The binder covers a mostly helical surface of the SbtR-like C-terminal domain of a transcriptional regulator from Actinomycetes, where charged side chains lie beside a hydrophobic patch. It is an antibody Fv with a heavy chain (HC) and a light chain (LC). All structures and binding effects here are predicted by computer, not measured in a laboratory.

Target sequence: MAQDTPRQRLEAFVHGMIALQRDDPALNDAILRRYPDAAALVGVCDHSTKLGQTLVRDAHADGSLSPDFTADDLFSLLWLAGIASRDPHAPTGWQRVIERALEAGWTPPK

Starting design: VH: QVQLQQPGAELVQPGTSVRLSCKASGYNFNGYSVHWVKQRPGQGLEWIGEIDPLYGEINYNEKFKTKATLTVDKSSSTAYMQLSSLTSEDSAVYYCTRKRGFILGFHYWGQGTLVTVSA VL: DIQMTQSPASLSASVGETVTITCRASGNIYGELAWYQQKQGKSPQLLVYNARRLADGVPSRFSGSESGTQYSLKINSLQPEDFGSYYCQHFDVDYITFGSGTKLELK

The predicted pose of the binder on its target:
């Protein structure tokens, strides 16, 4: 954690949140029945939201993330992943699309 | 259905303290910070601070660091704010509020408690 | 230490008019801004979050926009229920800043 770059920490957060959404759909469904306002964001709470905001801020501050890629973009990707992970008929490439969208957010090397 | 319930009014004497309550229901209380907002009559909104019920972490607006003390009781899903050394400047409506999901906006609000500090 | 400068402080308009309220941030806030409506004697209600997204149940005559550090709330074709106070608000991770507010009054 202290040795990881802002980019590496943000990548780990995205992959971890996607894995969480994919690996326990039954728990996610139970949570949604009790807390419908968390529908697309199952497994997410203010702590995770603040962590995501901090990771985007840190990546902006060290210049690795484009200013055009915002915390709203990050949460949009995670929301879409939540929807796709719960649909057994979702096309198999959705995770790659999410990952490519994040990759496009990085500032090109100089 | 998410609800944040606050008492309607508190009449208090100068120099004393008051503890305001915000009882939450309809959601996982530990998952969301409770924020507190002050509004004097005819004036705008001021953020006082927030408390994370799960970890107990608190962030205060510097202006309110010595005036307000935020706590939670997880077993009753209730957030509290104690206001100390009350003066007429503390007469205001105090709201508790909470974000919804990933959105960056306070979607859920209590009805507010009107605190009147009588002379 | 982001400050929000909201204008105008008050605005008079007639039903059917279109109005715009603005907030300027003192630095880049990356769209981390909300707009609220508050009617007399009521709690604030979220209108717009993340700068541009309408909250559930908010009529489409409301819209949020951003240009650089300037954020705008536009209300097309004002209705009688739209008169009241409006606040912008920035969400930082560890602190919250409200704009000073705009009172929208019937002309």
């Amino acid at each position: 954690m202290a040795q990881d770059t802002p980019r590496q920490r943000l990548e780990a957060f995205v992959h971890g949140m996607i894995a969480l959404q994919r690996d326990d759909p039954a728990l996610n469904d139970a949570i949604l029945r009790r807390y419908p306002d968390a529908a697309a964001l199952v497994g997410v709470c203010d702590h995770s939201t603040k962590l995501g905001q901090t990771l985007v801020r840190d990546a902006h501050a060290d210049g690795s993330l484009s200013p055009d890629f915002t915390a709203d973009d990050l949460f949009s990707l995670l929301w879409l992943a939540g929807i796709a992970s719960r649909d057994p008929h979702a096309p198999t490439g959705w995770q790659r699309v999410i990952e490519r969208a994040l990759e496009a957010g990085w500032t090109p090397p100089k | 259905q998410v609800q944040l319930q606050q008492p309607g009014a508190e009449l208090v004497q100068p120099g004393t303290s008051v503890r305001l309550s915000c009882k939450a229901s309809g959601y996982n209380f530990n998952g969301y910070s409770v924020h507190w907002v002050k509004q004097r009559p005819g004036q705008g909104l001021e953020w006082i601070g927030e408390i994370d019920p799960l970890y107990g972490e608190i962030n205060y607006n510097e202006k309110f660091k010595t005036k307000a003390t935020l706590t939670v009781d997880k077993s009753s899903s209730t957030a509290y704010m104690q206001l100390s050394s009350l003066t007429s400047e503390d007469s205001a409506v105090y709201y508790c509020t909470r974000k919804r999901g990933f959105i960056l906006g306070f979607h859920y609000w209590g009805q507010g408690t009107l605190v009147t500090v009588s002379a | 230490d982001i400050q929000m400068t909201q204008s105008p402080a008050s605005l008079s308009a007639s039903v059917g008019e279109t109005v715009t309220i603005t907030c300027r941030a003192s630095g880049n806030i990356y769209g981390e801004l909300a707009w609220y409506q508050q009617k007399q004697g009521k709690s604030p209600q979220l209108l717009v979050y993340n700068a541009r997204r309408l909250a559930d149940g908010v009529p489409s005559r409301f819209s949020g926009s951003e240009s650089g550090t300037q954020y705008s709330l536009k209300i097309n074709s004002l209705q009688p229920e739209d008169f009241g106070s409006y606040y912008c608000q920035h969400f930082d991770v560890d602190y919250i800043t409200f704009g000073s507010g705009t009172k929208l009054e019937l002309k």

Numbering runs sequentially along each chain and follows no antibody scheme. Binder residues carry HC or LC, and unlabelled residues are the target's. Each trial is compared with the baseline, the best design up to that point.

Trial 1. HC K99, in CDR-H3, forms a salt bridge with D46. Is HC K99R favourable or unfavourable for binding?

Result: Favourable, by prediction, and it becomes the baseline. Arginine keeps the salt bridge and also rests against T49, so its broader tip probably adds contact without sacrificing charge.

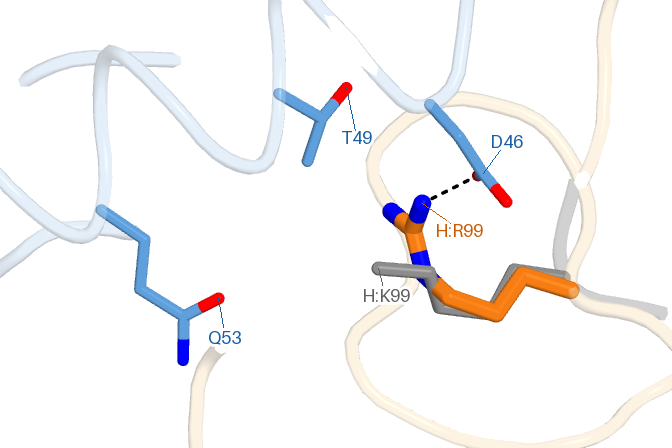
HC K99R beside D46, T49 and Q53, with the old side chain gray, the new one orange and target residues blue. Here and below, any dashes link polar atoms that lie close in one sampled model; the text goes by what most predictions agree on, which may be fewer bonds.

Trial 2. LC N50, in CDR-L2, hydrogen-bonds to D72. Would LC N50K strengthen the binder's grip?

Result: No, the predicted grip weakens. Lysine touches D72 but loses the hydrogen bond and forms no salt bridge, while LC E32 lets go of Q53. The shorter amide seems to fit better than an opposite charge.

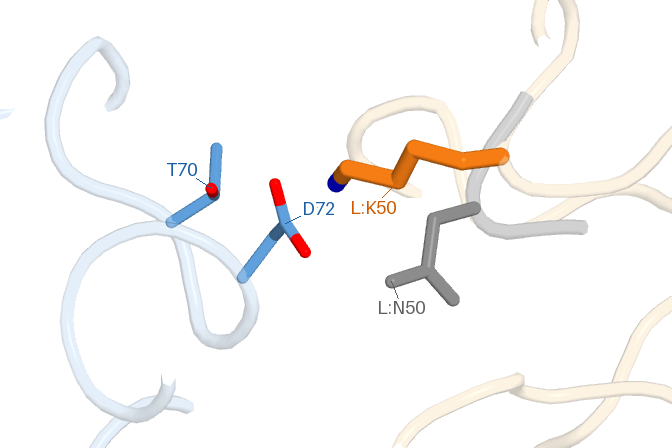
LC N50K with T70 and D72.

Trial 3. HC R100, in CDR-H3, only grazes D37. Does the HC R100E variant hold on as well as before?

Result: Yes, about as well in the model, and the baseline stays. Glutamate finds no lasting partner and the binder settles somewhat differently. The arginine apparently contributes little in this design.

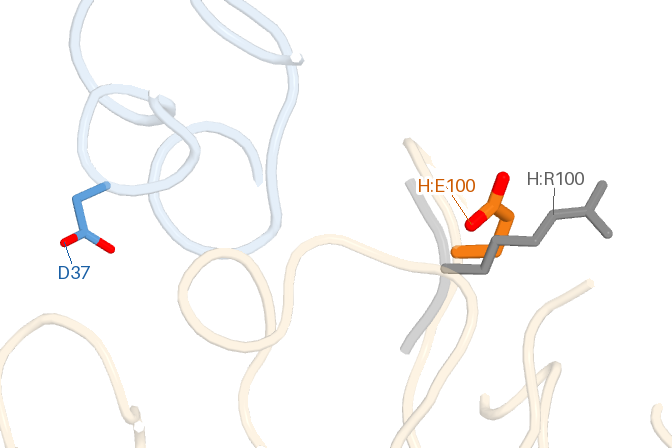
HC R100E with D37.

Trial 4. HC L104, in CDR-H3, brushes Q53 and F75, while LC D92, in CDR-L3, forms a salt bridge with R57. Is HC L104S + LC D92Q favourable or unfavourable?

Result: Unfavourable, as computed. Neither new residue stays in touch with the target, and HC R99 trades D46 and T49 for a hydrogen bond to Q53. Lost charge pairing may be the cost, but the swaps cannot be judged separately.

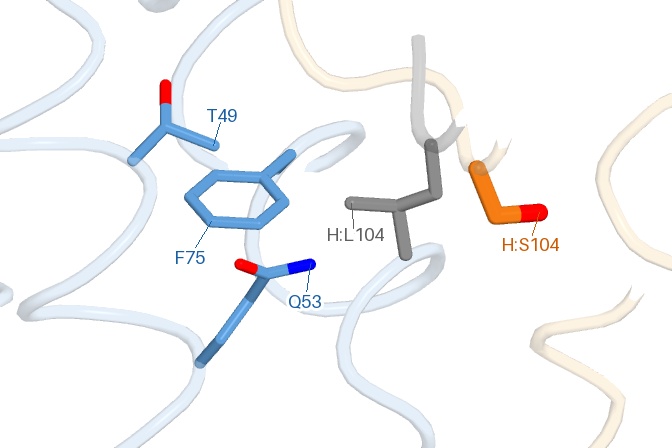
HC L104S with T49, Q53 and F75.

Trial 5. HC N28, in CDR-H1, lightly touches Y35, and LC D94, in CDR-L3, lightly touches R57. Would HC N28D + LC D94N strengthen the grip?

Result: No, predicted binding stays roughly where it was, and the pair is not kept. HC D28 gains a salt bridge with R34 and leans on Y35, while LC N94 loses touch. The effects may cancel, or both may be small.

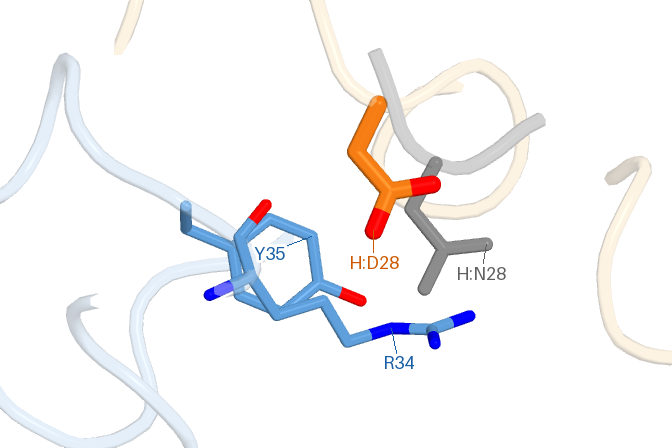
HC N28D with R34 and Y35.

Trial 6. HC S33, in CDR-H1, has a backbone hydrogen bond to D46 and also hydrogen-bonds to K50. Does the HC S33F variant hold on as well?

Result: Yes, and even better in the model, making it the baseline. The backbone bond survives, the ring lies against D46 and K50, and HC L54 reaches H47. Covering the carbon portions of these side chains probably outweighs losing serine's bond and the salt bridge from LC D92 to R57.

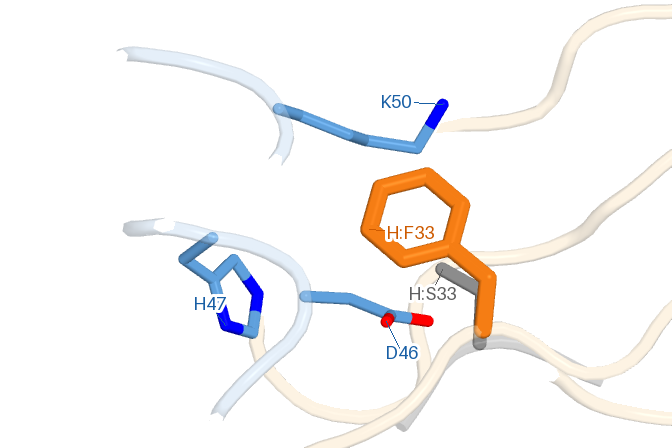
HC S33F with D46, H47 and K50.

Trial 7. HC D52, in CDR-H2, hydrogen-bonds to H47, while HC R99 pairs with D46 and touches T49. Is HC D52N + HC R99K favourable or unfavourable?

Result: Strongly unfavourable, by prediction. HC N52 keeps the hydrogen bond but sits less snugly, HC K99 hardly reaches its partners, and HC R98 loses its salt bridge with D37. Undoing the helpful swap from trial 1 plausibly explains part of the drop.

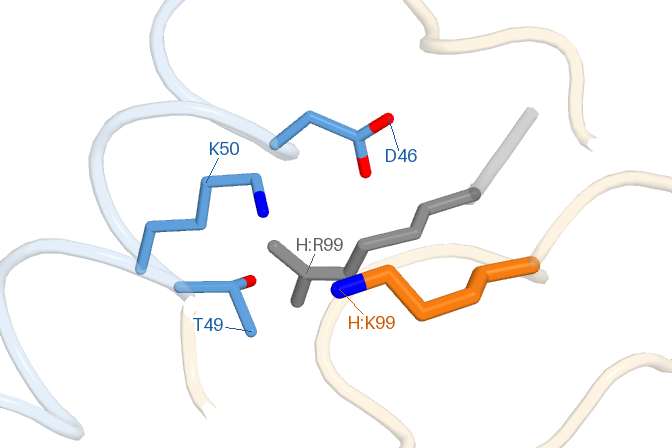
HC R99K with D46, T49 and K50.

Trial 8. HC Y32, in CDR-H1, lies against C45 and D46. Would HC Y32F strengthen the grip?

Result: No, computed binding is about level, so tyrosine stays. Phenylalanine touches A39 and D46, suggesting that the hydroxyl is dispensable in this baseline.

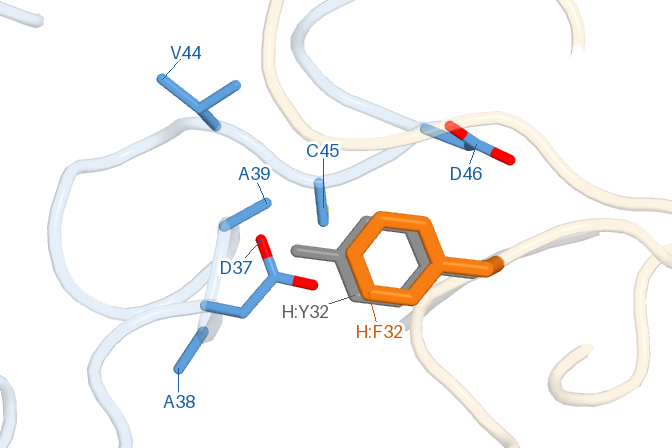
HC Y32F with A39, C45 and D46.

Trial 9. HC D52 rests on H47 and hydrogen-bonds to it. Does a variant with HC D52N alone hold on as well?

Result: No, it is predicted to hold on less well. The binder moves, asparagine disengages, and the contacts from HC L54 to H47 and HC R98 to D37 disappear. A carboxylate may anchor the histidine better than an amide, which would also fit trial 7.

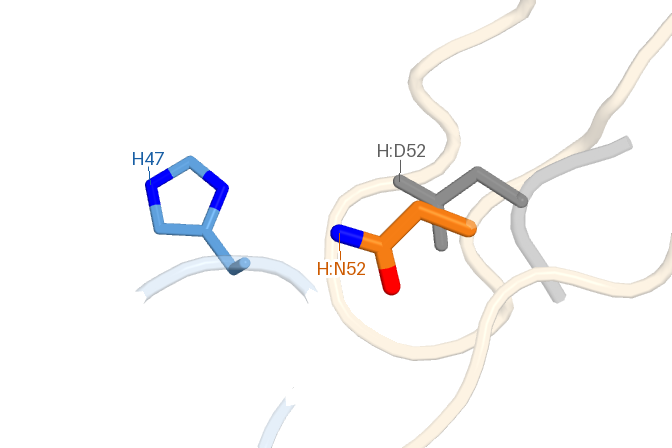
HC D52N with H47.

Trial 10. HC G31, in CDR-H1, bonds backbone to backbone with D46, while HC F102, in CDR-H3, nestles against V44, F75 and W79. Is HC G31D + HC F102T favourable or unfavourable?

Result: Favourable in the model, and both swaps enter the baseline. HC D31 keeps the backbone bond, hydrogen-bonds to Y35 and touches C45, while HC T102 meets V42, T49 and F75. HC Y32 now bonds to the backbone of G43, and HC R99 to Q53. A richer polar network may explain the gain, though neither swap can claim it alone.

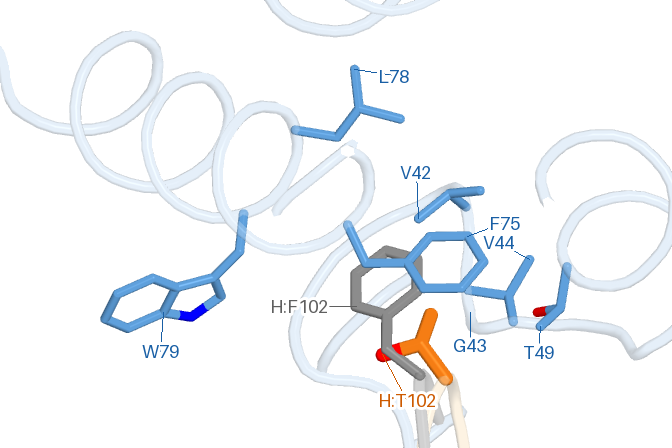
HC F102T with V42, V44, T49, F75 and W79.

Trial 11. HC F33 covers D46, H47 and K50, with its backbone bonded to D46. Would HC F33H strengthen the grip?

Result: No, the modelled grip weakens. Histidine keeps D46 and K50 but misses H47, and hydrogen bonds from HC Y32 to V44 and HC R99 to Q53 vanish. A smaller, more polar ring probably covers this spot less well.

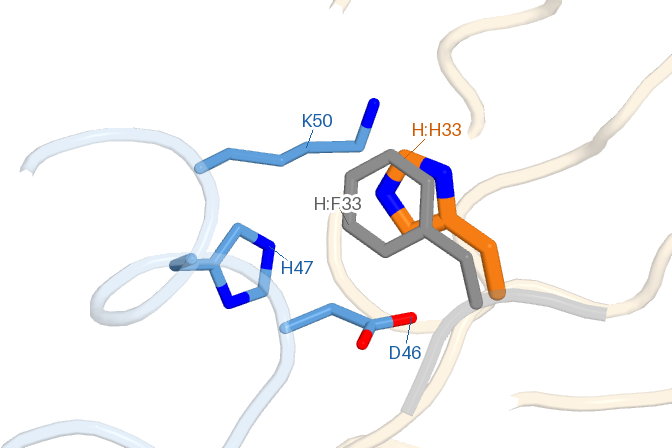
HC F33H with D46, H47 and K50.

Trial 12. HC T102 touches V42, T49 and F75. Does the HC T102S variant hold on as well?

Result: Yes, about as well by prediction, and threonine stays. Serine retains only F75, while LC R53 gains a salt bridge with D72. Either that compensates or threonine's extra contacts matter little.

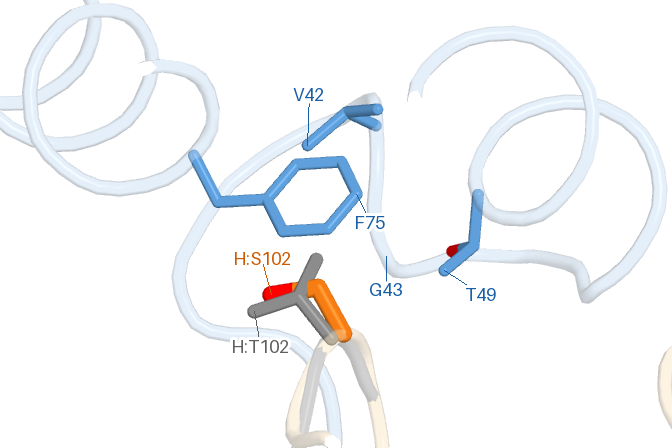
HC T102S with V42, T49 and F75.

Trial 13. HC Y55, in CDR-H2, leans on H47, and HC T102 meets V42, T49 and F75. Is HC Y55R + HC T102W favourable or unfavourable?

Result: Unfavourable, as computed. Tryptophan reaches widely, touching M17, V44, L78 and W79 among others, but HC R55 only skims D37 and H47. HC D31 and HC Y32 lose their hydrogen bonds to Y35, G43 and V44. The bulky ring may displace CDR-H1, or the missing tyrosine may be responsible.

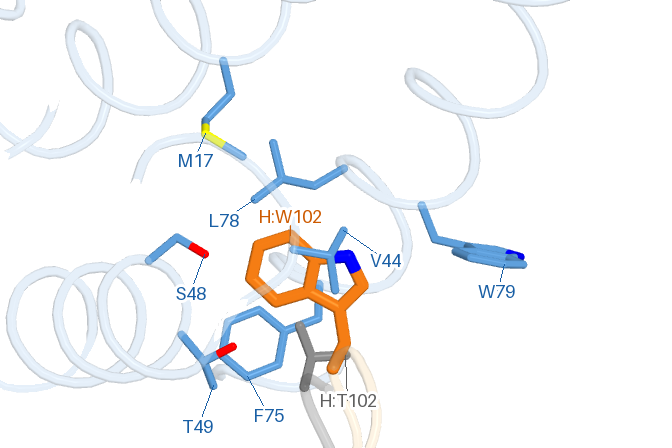
HC T102W with M17, V44, F75, L78 and W79.

Trial 14. HC Y32 hydrogen-bonds to the backbone of G43 and V44 and lies against D46, while HC R99 bonds to Q53. Would HC Y32N + HC R99Q strengthen the grip?

Result: No, the predicted grip is far weaker. The model cannot place this variant reliably, so its contacts are unknown. Losing a ring and a positive charge near D46 together is a plausible but unconfirmed cause.

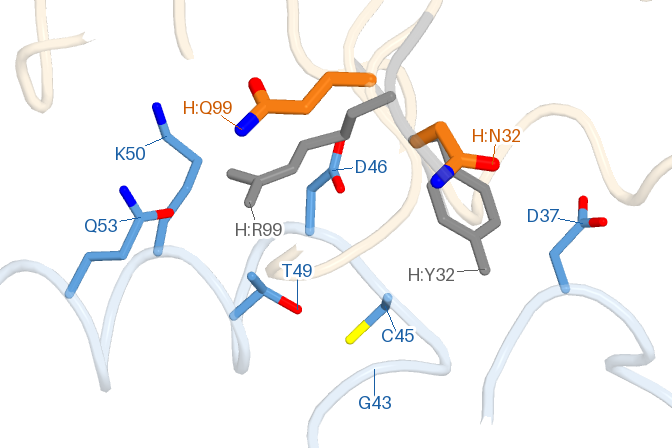
HC Y32N + HC R99Q laid onto the baseline's pose, with G43, D46 and Q53.

Trial 15. HC Y32 contacts G43, V44 and D46, and HC L104 rests on Q53. Does the HC Y32E + HC L104S variant hold on as well?

Result: No, it is expected to hold on far less well. Glutamate loses the bonds to the target's backbone and sits close to the negative D46, while serine hardly reaches Q53. Repulsion is a likely factor, though this pair alone cannot show it.

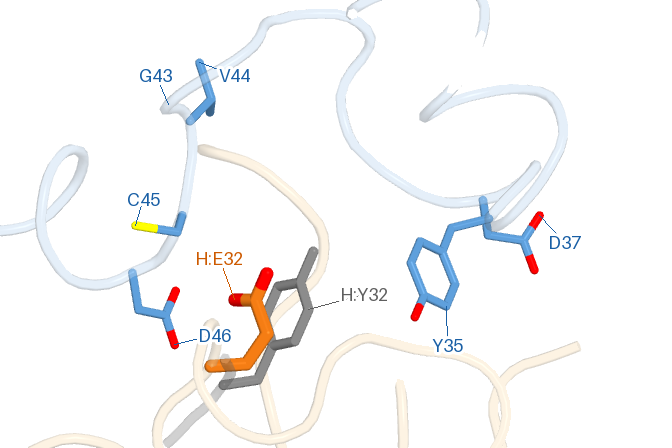
HC Y32E with G43, V44 and D46.

Trial 16. HC G101, in CDR-H3, passes close to D37, G43, D46 and T49. Is HC G101H favourable or unfavourable?

Result: Unfavourable, by prediction. Histidine presses against D37, HC R100 loses the salt bridge it makes there in this baseline, and HC Y32 loses its bond to G43. There seems to be little room for a ring.

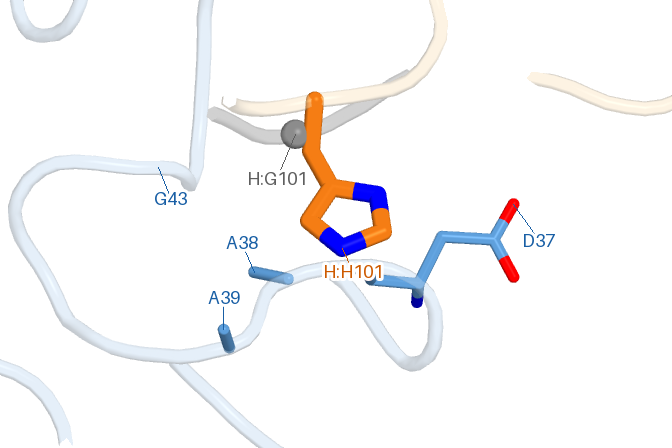
HC G101H with D37, A38, A39 and G43.

Trial 17. HC Y32 bonds to the backbone of G43 and V44, next to D46. Would HC Y32E by itself strengthen the grip?

Result: No, computed binding is far weaker, so this swap is enough for a drop like that in trial 15. Glutamate again crowds D46 and gives up the backbone bonds, and HC D31 releases Y35. Like charges probably unsettle the loop.

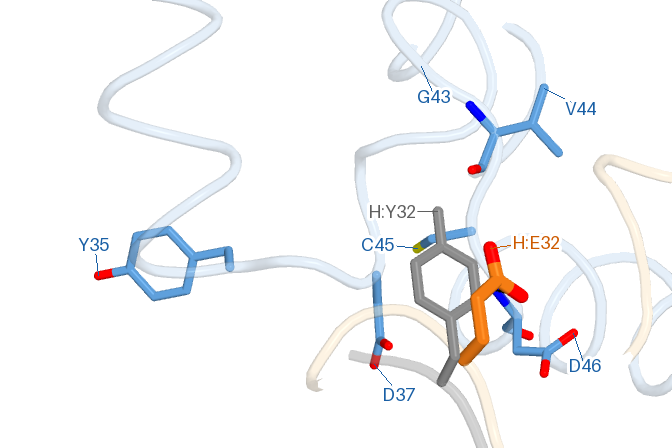
HC Y32E with Y35, G43, V44 and D46.

Trial 18. HC Y32 contacts G43, V44 and D46, while LC E32, in CDR-L1, just brushes A71. Does the HC Y32R + LC E32S variant hold on as well?

Result: Yes, about as well in the model, and the baseline stands. Arginine preserves the bonds to the G43 and V44 backbone, touches C45 and adds a salt bridge with D46, while serine makes no lasting contact. A long hydrogen-bond donor can apparently replace tyrosine, at least in this pairing.

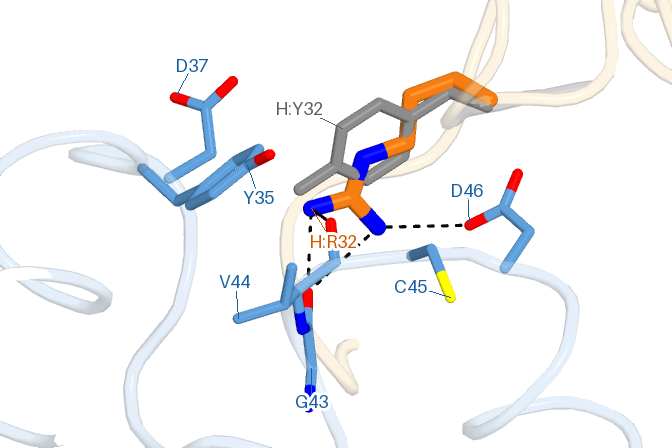
HC Y32R with G43, V44, C45 and D46.

The best design is the one from trial 10, carrying HC G31D + HC S33F + HC K99R + HC F102T. It is predicted to bind far better than the starting design, with a confidently modelled interface.

Final design: VH: QVQLQQPGAELVQPGTSVRLSCKASGYNFNDYFVHWVKQRPGQGLEWIGEIDPLYGEINYNEKFKTKATLTVDKSSSTAYMQLSSLTSEDSAVYYCTRRRGTILGFHYWGQGTLVTVSA VL: DIQMTQSPASLSASVGETVTITCRASGNIYGELAWYQQKQGKSPQLLVYNARRLADGVPSRFSGSESGTQYSLKINSLQPEDFGSYYCQHFDVDYITFGSGTKLELK

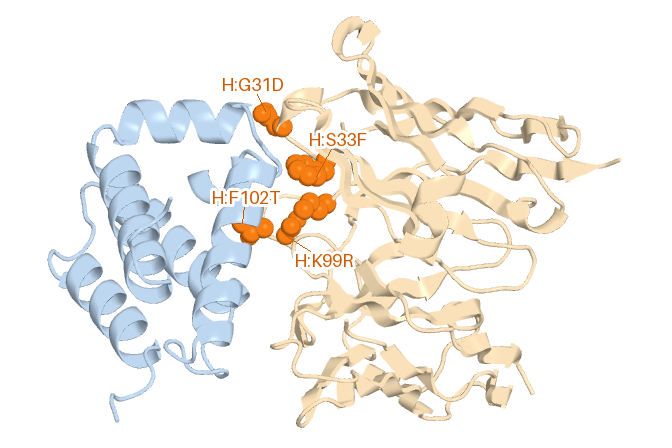
The whole final complex, with the target pale blue, the binder pale orange and side chains that differ from the start as orange spheres.

What does this target want from a binder? The predictions favour a close fit of CDR-H1 around D46. That means phenylalanine at HC 33 over D46, H47 and K50, and tyrosine at HC 32, where phenylalanine and arginine also look tolerable in the settings tried. They favour arginine over lysine at HC 99, aspartate at HC 52 facing H47, asparagine at LC 50 facing D72, and glycine at HC 101. Aspartate at HC 31 succeeds together with threonine at HC 102, where serine does about as well. Around this core, HC R98 and HC R100 pair with D37, HC E50 with K50, and LC D94 with R57, though the trials do not show these bridges to be essential.

Above all, the predictions argue against a negative charge at HC 32, next to D46. They also disfavour histidine at HC 33 or HC 101, asparagine at HC 52, lysine at LC 50, and added hydrophobic contact that comes with the loss of CDR-H1's hydrogen bonds.